# Side-chain swaps in a minibinder against a putative NACHT-domain protein

The binder covers a surface made mostly of loops, with some strand and helix, on a putative NACHT-domain signal transduction protein from Actinomycetes. All structures here are computed, so every effect on binding is a prediction rather than a measurement.

Target sequence, possibly one domain of the protein: MGTLWWAATPLAVAGMPVTGLALPHAAQLAHQLGARIPTSAEWEWMASGAVRRFPWGDHAPKRGHANLRGLGPGLPTPVRAHAAGRTPDGLWDVGGNVWEWTTAPWRRDRVALLRGGSYNSLAQYAECAHANDVPPGISSPGIGLRPVRDTAPTSPSSGDTP

Starting binder, 68 residues: MIRLKEGDVIVDILEIEPTDEKNLYRIRVRFEGKEHNAEIYFQPDTAVVIIDDLGLLVLPINDFKLNQ

Computed backbone of the complex, before any changes:
């Protein structure tokens, strides 16, 4: 029932995305911050608003939209480096820079899904609908996380108020 | 040698060994002129190549050809 609260950027330390964590450790870190890893369906809804091909809209990425192969410096950048690529809701770096962990609780094969693409990805990997399966135990300097929070259980639900 | 390619992204797999994880293999690759240790995770349409110290690439495998 309520609105999810999204981190405005991937989790970062000193402005750089936190990477190199396997999914269980990324989830533990999100939990310690009062948050969690999104499901892949939640991530896709956040990225697309149910209508957008890319987080910024339907046109192909250009410089300033995302840190992707051919558009960025060939390595991860600090968060918030790509203002033209924000979602309409103001979320940064949803496409490119680093892949983002998501869970897939509907999957019986216990895989995780990576979303968004990274600095070495071609543009199609930043499409909101693109996901790749991986075992949850892998780690990579190209994979980070974007914490999300649920609506509080006793919150006056925002959907019930005027 | 096995080559995965999409656009200008080229990964040559030089060695491949199984792991105890389904669809996950330990590999040696050439990427952008250098050799790396890596892992590859096969899916029906794509492979995820996890290159140590660099990051992760996703590549299609529909045109996959085995170079003997």
């Amino acid at each position: 029932m309520g609105t999810l609260w999204w981190a405005a950027t991937p989790l970062a330390v000193a402005g750089m995305p936190v990477t190199g964590l396997a999914l269980p450790h990324a989830a533990q870190l999100a939990h310690q911050l009062g948050a969690r890893i999104p499901t892949s369906a939640e991530w896709e809804w956040m990225a697309s608003g149910a209508v957008r091909r890319f987080p910024w809209g339907d046109h192909a990425p250009k410089r300033g939209h995302a840190n992707l192969r051919g558009l960025g410096p060939g390595l991860p950048t600090p968060v918030r480096a790509h203002a033209a690529g924000r979602t309409p809701d103001g979320l940064w770096d949803v496409g490119g820079n680093v892949w983002e962990w998501t869970t897939a609780p509907w999957r019986r094969d216990r895989v995780a899904l990576l979303r968004g693409g990274s600095y070495n990805s071609l543009a199609q990997y930043a499409e909101c609908a693109h996901a790749n399966d991986v075992p949850p135990g892998i780690s990579s300097p190209g994979i980070g996380l974007r914490p999300v929070r649920d609506t509080a259980p006793t919150s006056p639900s925002s959907g019930d108020t005027p | 040698m096995i080559r995965l390619k999409e656009g200008d992204v080229i990964v040559d797999i030089l060695e491949i060994e199984p792991t105890d994880e389904k669809n996950l293999y330990r590999i040696r690759v050439r990427f952008e002129g250098k050799e790396h240790n890596a892992e590859i995770y096969f899916q029906p349409d794509t492979a995820v190549v996890i290159i140590d110290d660099l990051g992760l690439l996703v590549l299609p495998i529909n045109d996959f050809k085995l170079n003997q």

The covered surface includes the target's charged Arg69 and Asp133, aromatic Trp99 and Tyr125, and polar Asn120 and Asn132. Each trial alters the template, the best binder so far.

## Trial 1

Glutamine 43 to arginine is paired with leucine 54 to isoleucine. Gln43 packs against target Asp133 and hydrogen-bonds to its backbone, while Leu54 makes a backbone hydrogen bond to target Tyr119. With these swaps, the template is predicted to be outperformed, and the variant replaces it. Ile54 keeps the backbone bond, and Arg43 forms a salt bridge with Asp133 despite lying near the target's positive Arg107. Charge pairing may help, but neither swap is isolated.

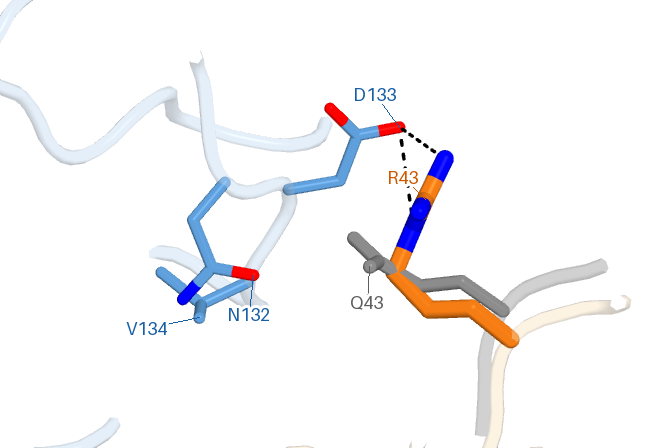
Glutamine 43 to arginine beside target Asn132, Asp133 and Val134, with the old side chain gray, the new one orange and target residues blue. Each close-up shows one of several predicted models, with close polar atoms joined by dashes; the description keeps to bonds found in a majority of the models.

## Trial 2

The swap is aspartate 53 to glycine, at a loop residue that grazes target Pro141. The predicted interaction is disfavoured. Contact is essentially unchanged, so the cost may come from a more flexible loop.

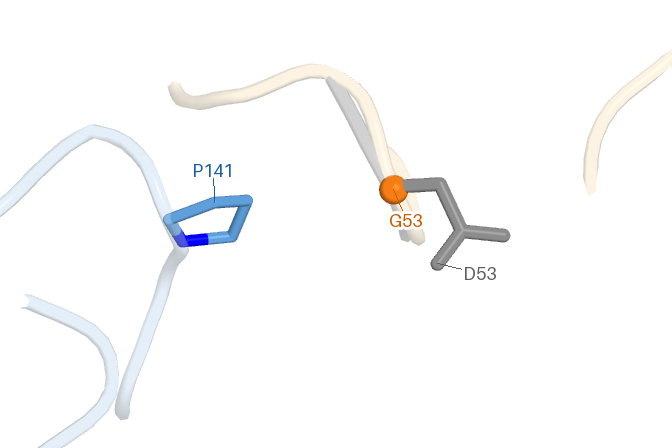
Aspartate 53 to glycine near target Pro141.

## Trial 3

Aspartate 53 to glycine returns with leucine 57 to proline, whose leucine packs against target Asn120 from the binder's sixth strand. The variant is predicted to be a far weaker binder, and no reliable pose emerges. Proline deepens the loss seen with Gly53 alone, probably because it lacks an amide hydrogen and distorts strands.

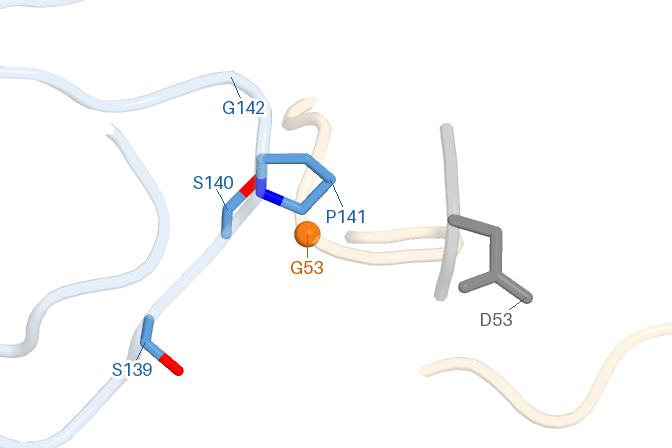
Aspartate 53 to glycine, overlaid on the template's pose, near target Ser139, Ser140, Pro141 and Gly142.

## Trial 4

Valine 48 to serine accompanies leucine 57 to valine. The old residues rest on target Val134 and Asn120, respectively. For predicted binding, the pair is beneficial, and it enters the template. Ser48 hydrogen-bonds to target Asn132 and Val57 stays against Asn120, although binder Leu56 loses some packing. Either the new polar partner or valine's preference for strands could be responsible.

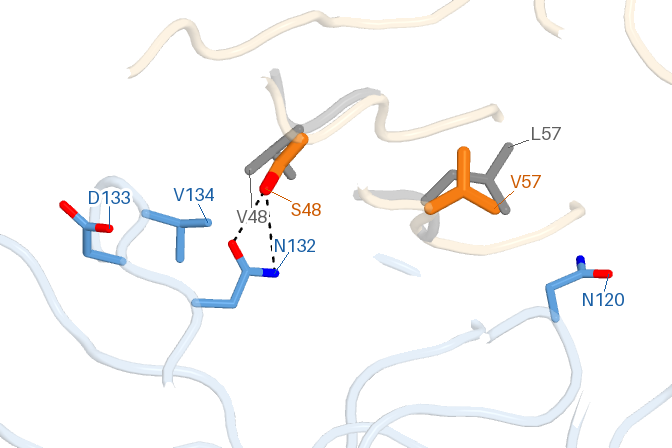
Valine 48 to serine and leucine 57 to valine, with target Asn120, Asn132, Asp133 and Val134.

## Trial 5

This trial combines glutamate 6 to phenylalanine with aspartate 8 to glutamine. Glu6 packs on target Leu122 and Tyr125 and hydrogen-bonds to Gln124 and Tyr125, while Asp8 forms a salt bridge with target Arg69. The template is predicted to remain much the better binder, and the variant cannot be placed confidently. Phenylalanine cannot replace the hydrogen bonds, nor glutamine the charge, so either could contribute.

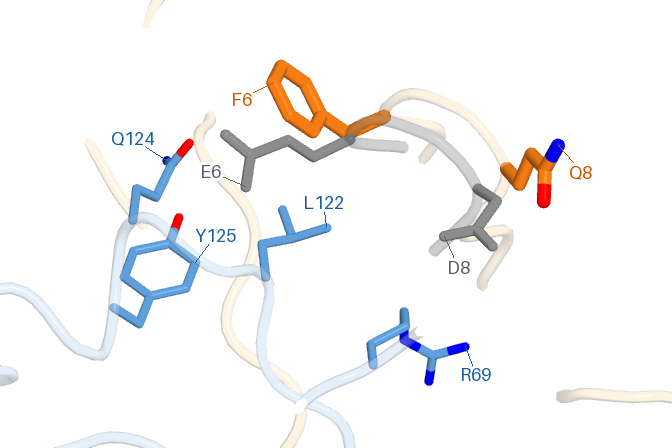
Glutamate 6 to phenylalanine and aspartate 8 to glutamine, with target Arg69, Leu122, Gln124 and Tyr125.

## Trial 6

Glutamate 21 to aspartate joins leucine 56 to phenylalanine. Glu21 lies against target Pro135, and Leu56 meets target Trp99 through packing and a backbone hydrogen bond. The modelled interaction is strongly disfavoured. Asp21 scarcely reaches Pro135, while Phe56 loses the bond but packs against target Trp99, Leu114, Val134 and Ile143. The ring may be too bulky, or the shorter acid may be at fault.

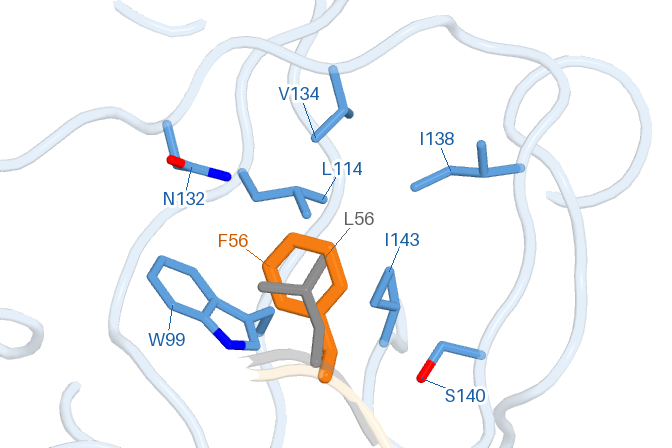
Leucine 56 to phenylalanine among target Trp99, Leu114, Asn132, Val134, Ile138, Ser140 and Ile143.

## Trial 7

The swaps are glutamate 32 to tryptophan and valine 57 to histidine. Glu32 forms a salt bridge with target Arg69, and Val57 packs on target Asn120. The variant is expected to bind far more weakly. His57 retains its contact, but Trp32 finds no stable partner and binder Asp8 loses part of its hold on Arg69. Disruption around that arginine is a plausible cause.

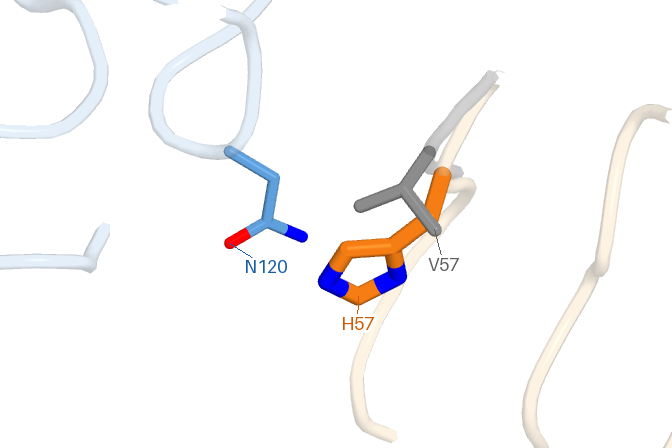
Valine 57 to histidine beside target Asn120.

## Trial 8

Leucine 56 to glycine removes the side chain lying against target Trp99. The swap is predicted to be highly detrimental, leaving no dependable pose. Glycine likely costs both hydrophobic packing and strand rigidity.

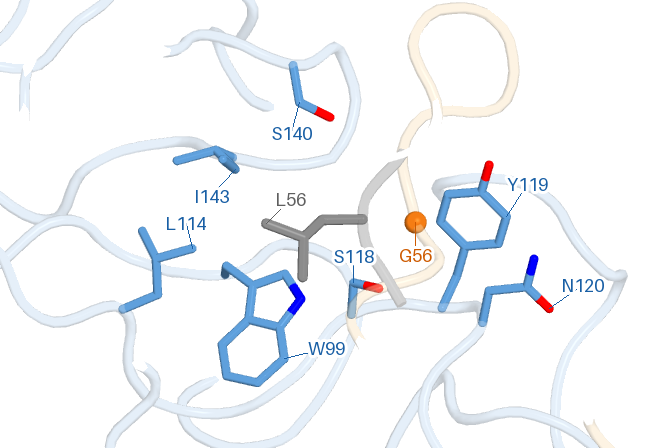
Leucine 56 to glycine, with target Trp99, Leu114, Ser118, Tyr119, Asn120, Ser140 and Ile143.

## Trial 9

Phenylalanine 31 to isoleucine comes with arginine 43 to lysine. Phe31 only brushes target Arg69, whereas Arg43 forms a salt bridge with target Asp133 and hydrogen-bonds to its backbone and to Asn132. The template stays far ahead in predicted binding, and the variant's placement is uncertain. Lysine preserves the charge, so Phe31 may support the binder's fold, though the effects are not separated.

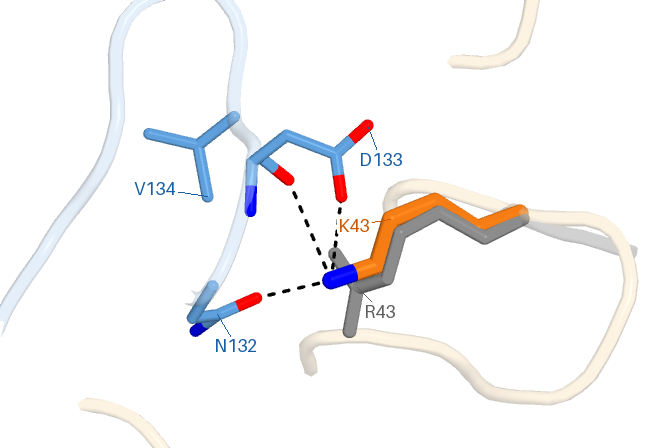
Arginine 43 to lysine near target Asn132, Asp133 and Val134.

## Trial 10

Valine 9 to isoleucine is combined with isoleucine 54 to serine. Val9 packs against target Arg69 and Leu122, and the Ile54 backbone bonds to target Tyr119. The computed interaction is heavily disfavoured. These contacts survive, and Ser54 adds a backbone bond to target Asn120, so the contacts do not explain the loss.

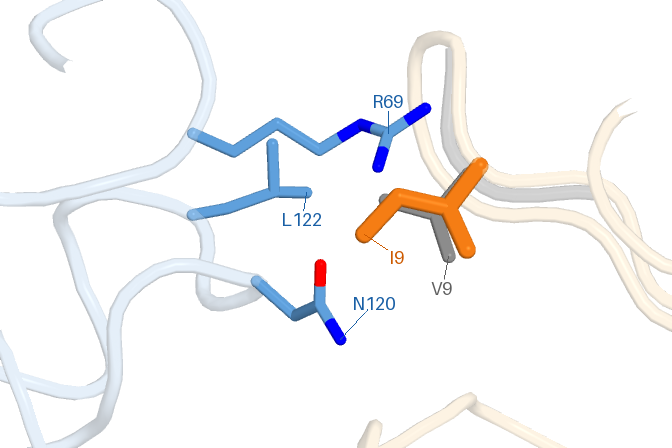
Valine 9 to isoleucine, with target Arg69, Asn120 and Leu122.

## Trial 11

Leucine 56 to glycine, at the contact with target Trp99, is now paired with proline 60 to glutamine, where the proline has no lasting target contact. The variant is predicted to be much the weaker binder. Gln60 packs and bonds with target Tyr125, but Gly56 trades Trp99 for a backbone bond to target Ser140. The new contacts apparently cannot replace the leucine.

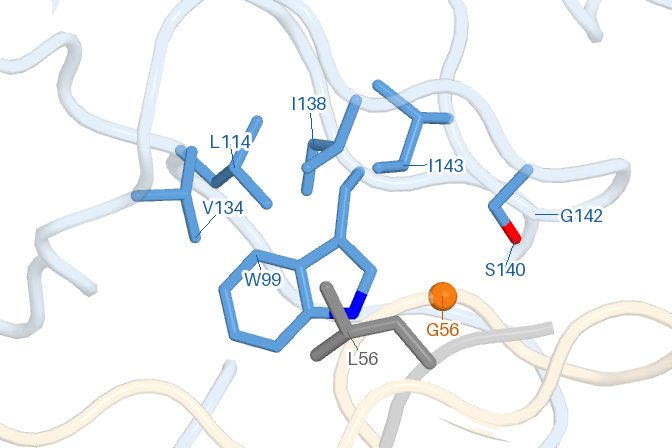
Leucine 56 to glycine, with target Trp99, Leu114, Val134, Ile138, Ser140, Gly142 and Ile143.

## Trial 12

Glutamate 21 to aspartate is tried with isoleucine 50 to valine. The old residues pack on target Pro135 and Ile138, respectively. The pair is computed to be very detrimental. Both shorter side chains now only skim the target, suggesting that reach matters. Asp21 is shared with trial 6 but is never tested alone.

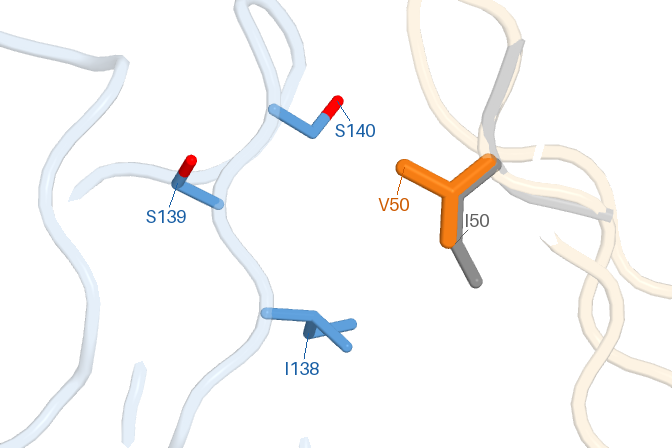
Isoleucine 50 to valine near target Ile138, Ser139 and Ser140.

## Trial 13

Isoleucine 54 to aspartate accompanies leucine 56 to glycine, altering the residues that meet target Tyr119 and Trp99. The template is predicted to remain the better binder, though by less than with Gly56 alone. Asp54 hydrogen-bonds to target Tyr119, Asn120 and Ser140, which may partly offset the lost Trp99 packing.

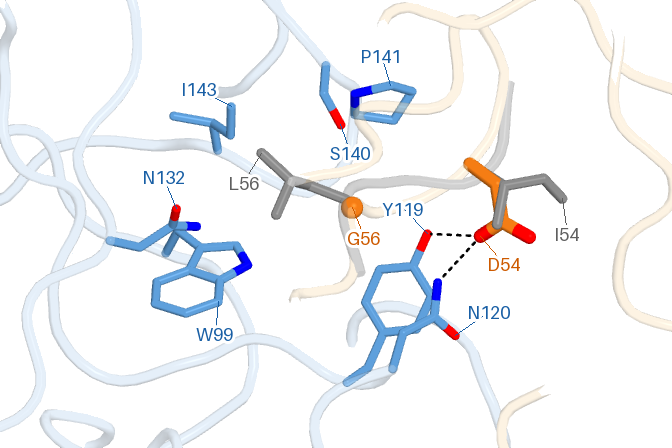
Isoleucine 54 to aspartate and leucine 56 to glycine, with target Trp99, Tyr119, Asn120, Asn132, Ser140, Pro141 and Ile143.

## Trial 14

Serine 48 to tyrosine joins valine 58 to isoleucine. Ser48 hydrogen-bonds to target Asn132, and Val58 packs on target Trp99 and Tyr125. The predicted interaction is sharply disfavoured, with no well-defined pose. Both replacements are larger, so crowding is a likely explanation.

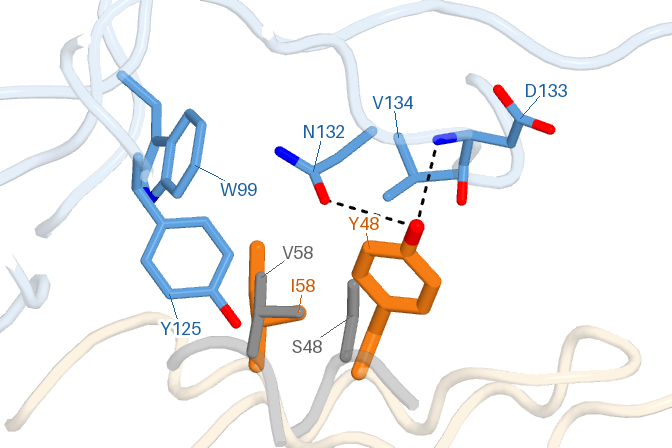
Serine 48 to tyrosine and valine 58 to isoleucine, with target Trp99, Tyr125, Asn132, Asp133 and Val134.

## Trial 15

Arginine 43 to threonine alters the residue bonded to target Asn132 and Asp133. The variant is predicted to bind about as well as the template, which is retained. Thr43 hardly reaches Asp133, while binder Val58 regains a backbone bond to target Tyr125. The salt bridge thus appears dispensable, which tempers the reading of trial 1.

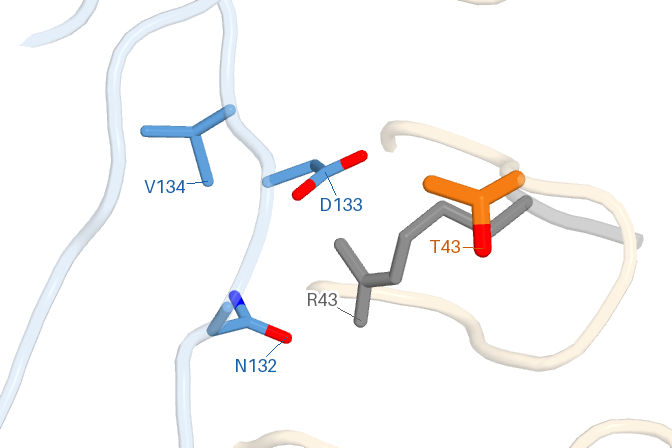
Arginine 43 to threonine near target Asn132, Asp133 and Val134.

## Trial 16

The swap is glutamate 39 to leucine, at a strand position in slight contact with target Ile138. It is beneficial for predicted binding and is carried into the template. Leu39 also only grazes Ile138, and binder Arg43 loses hydrogen bonds, so the contacts do not account for the gain. Removing a charge beside a nonpolar residue may help.

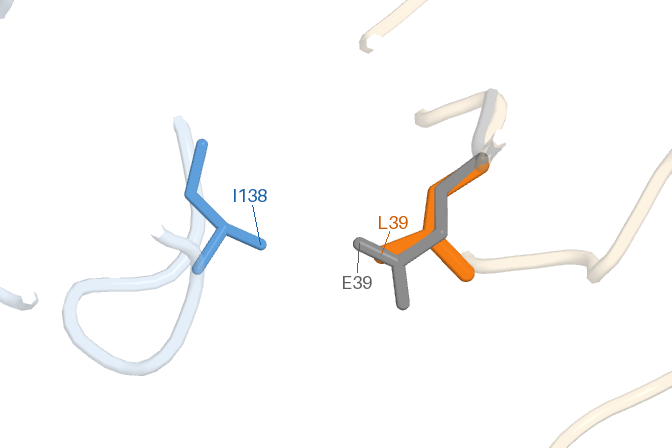
Glutamate 39 to leucine beside target Ile138.

## Trial 17

Isoleucine 54 to methionine is paired with glycine 55 to tryptophan. Ile54 bonds through its backbone to target Tyr119, and Gly55 lightly touches target Ser140, Pro141 and Gly142. The template is expected to be the far better binder, and the variant has no convincing pose. An indole ring may not fit against this target loop, though methionine could also contribute.

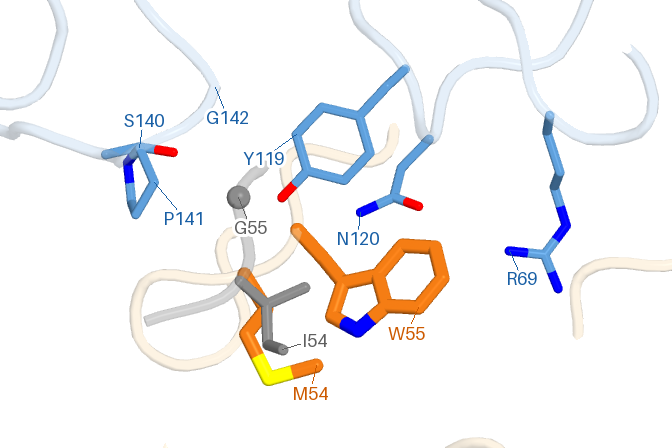
Isoleucine 54 to methionine and glycine 55 to tryptophan, with target Arg69, Tyr119, Asn120, Ser140, Pro141 and Gly142.

## Trial 18

Arginine 43 to tyrosine changes the residue that pairs with target Asp133 and lies near target Arg107. The modelled interaction is disfavoured, although Tyr43 hydrogen-bonds to both. Since threonine is tolerated, the rigid ring is a likelier cause than the lost charge.

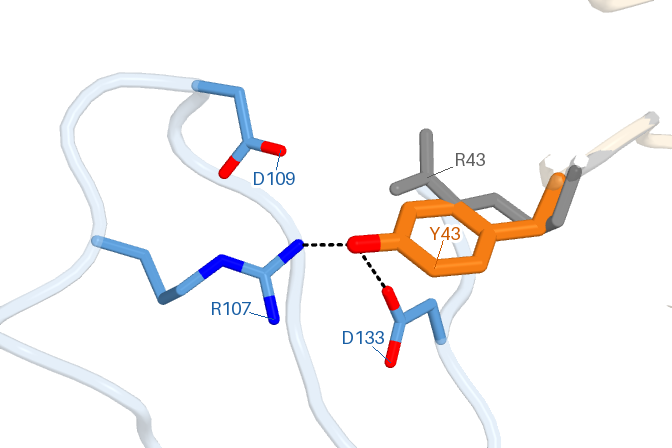
Arginine 43 to tyrosine, with target Arg107, Asp109 and Asp133.

## Trial 19

Aspartate 8 to serine comes with valine 9 to threonine. Asp8 forms a salt bridge with target Arg69, and Val9 packs against Arg69 and target Leu122. The variant is predicted to be the weaker binder. Ser8 scarcely contacts Arg69, and Thr9 exchanges its packing for a hydrogen bond to that arginine, probably too little compensation.

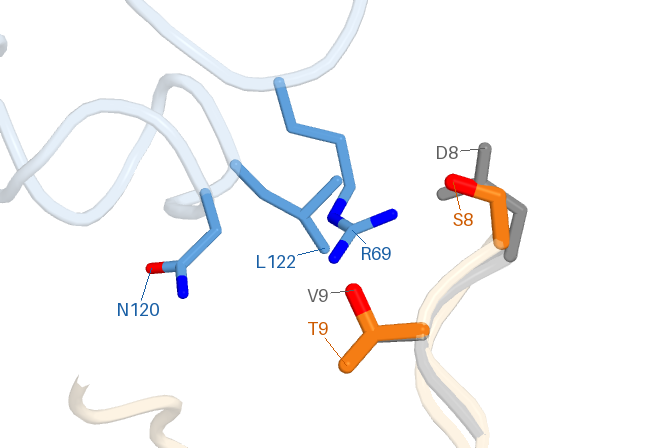
Aspartate 8 to serine and valine 9 to threonine, with target Arg69, Asn120 and Leu122.

## What the predictions favor

The best design comes from trial 16 and carries Leu39, Arg43, Ser48, Ile54 and Val57. Its modelled interface is confident, and it is predicted to bind far better than the starting binder.

Final binder: MIRLKEGDVIVDILEIEPTDEKNLYRIRVRFEGKEHNALIYFRPDTASVIIDDIGLVVLPINDFKLNQ

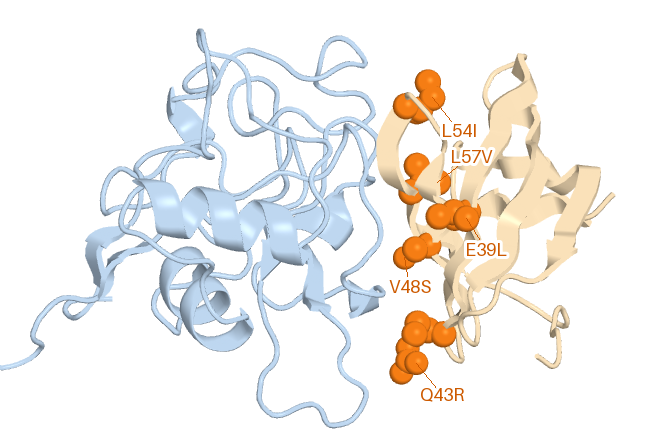
The final complex, with the target pale blue, the binder pale orange and side chains that differ from the start as orange spheres.

The predictions favor a binder strand with backbone bonds from position 54 to target Tyr119 and from 56 to target Trp99. Its side chains are aliphatic: Leu56 on Trp99, Val57 on Asn120, and Val58 on Trp99, Tyr125 and Asn132. Target Arg69 is best met by the acidic Asp8 and Glu32 with nonpolar Val9, while binder Glu6 hydrogen-bonds to target Gln124 and Tyr125.

Elsewhere on the binder, the models favor a small polar Ser48 facing target Asn132, Leu39 and Ile50 near Ile138, and Glu21 reaching Pro135. Binder Tyr41 covers target Asp133 to Pro135 but is untested. Position 43 accepts arginine or threonine better than tyrosine.

The clearest things to avoid are glycine at 53 or 56 and proline at 57. Paired swaps also caution against large rings at 48, 55 or 56, shorter side chains at 21 or 50, and removing the acids around target Arg69.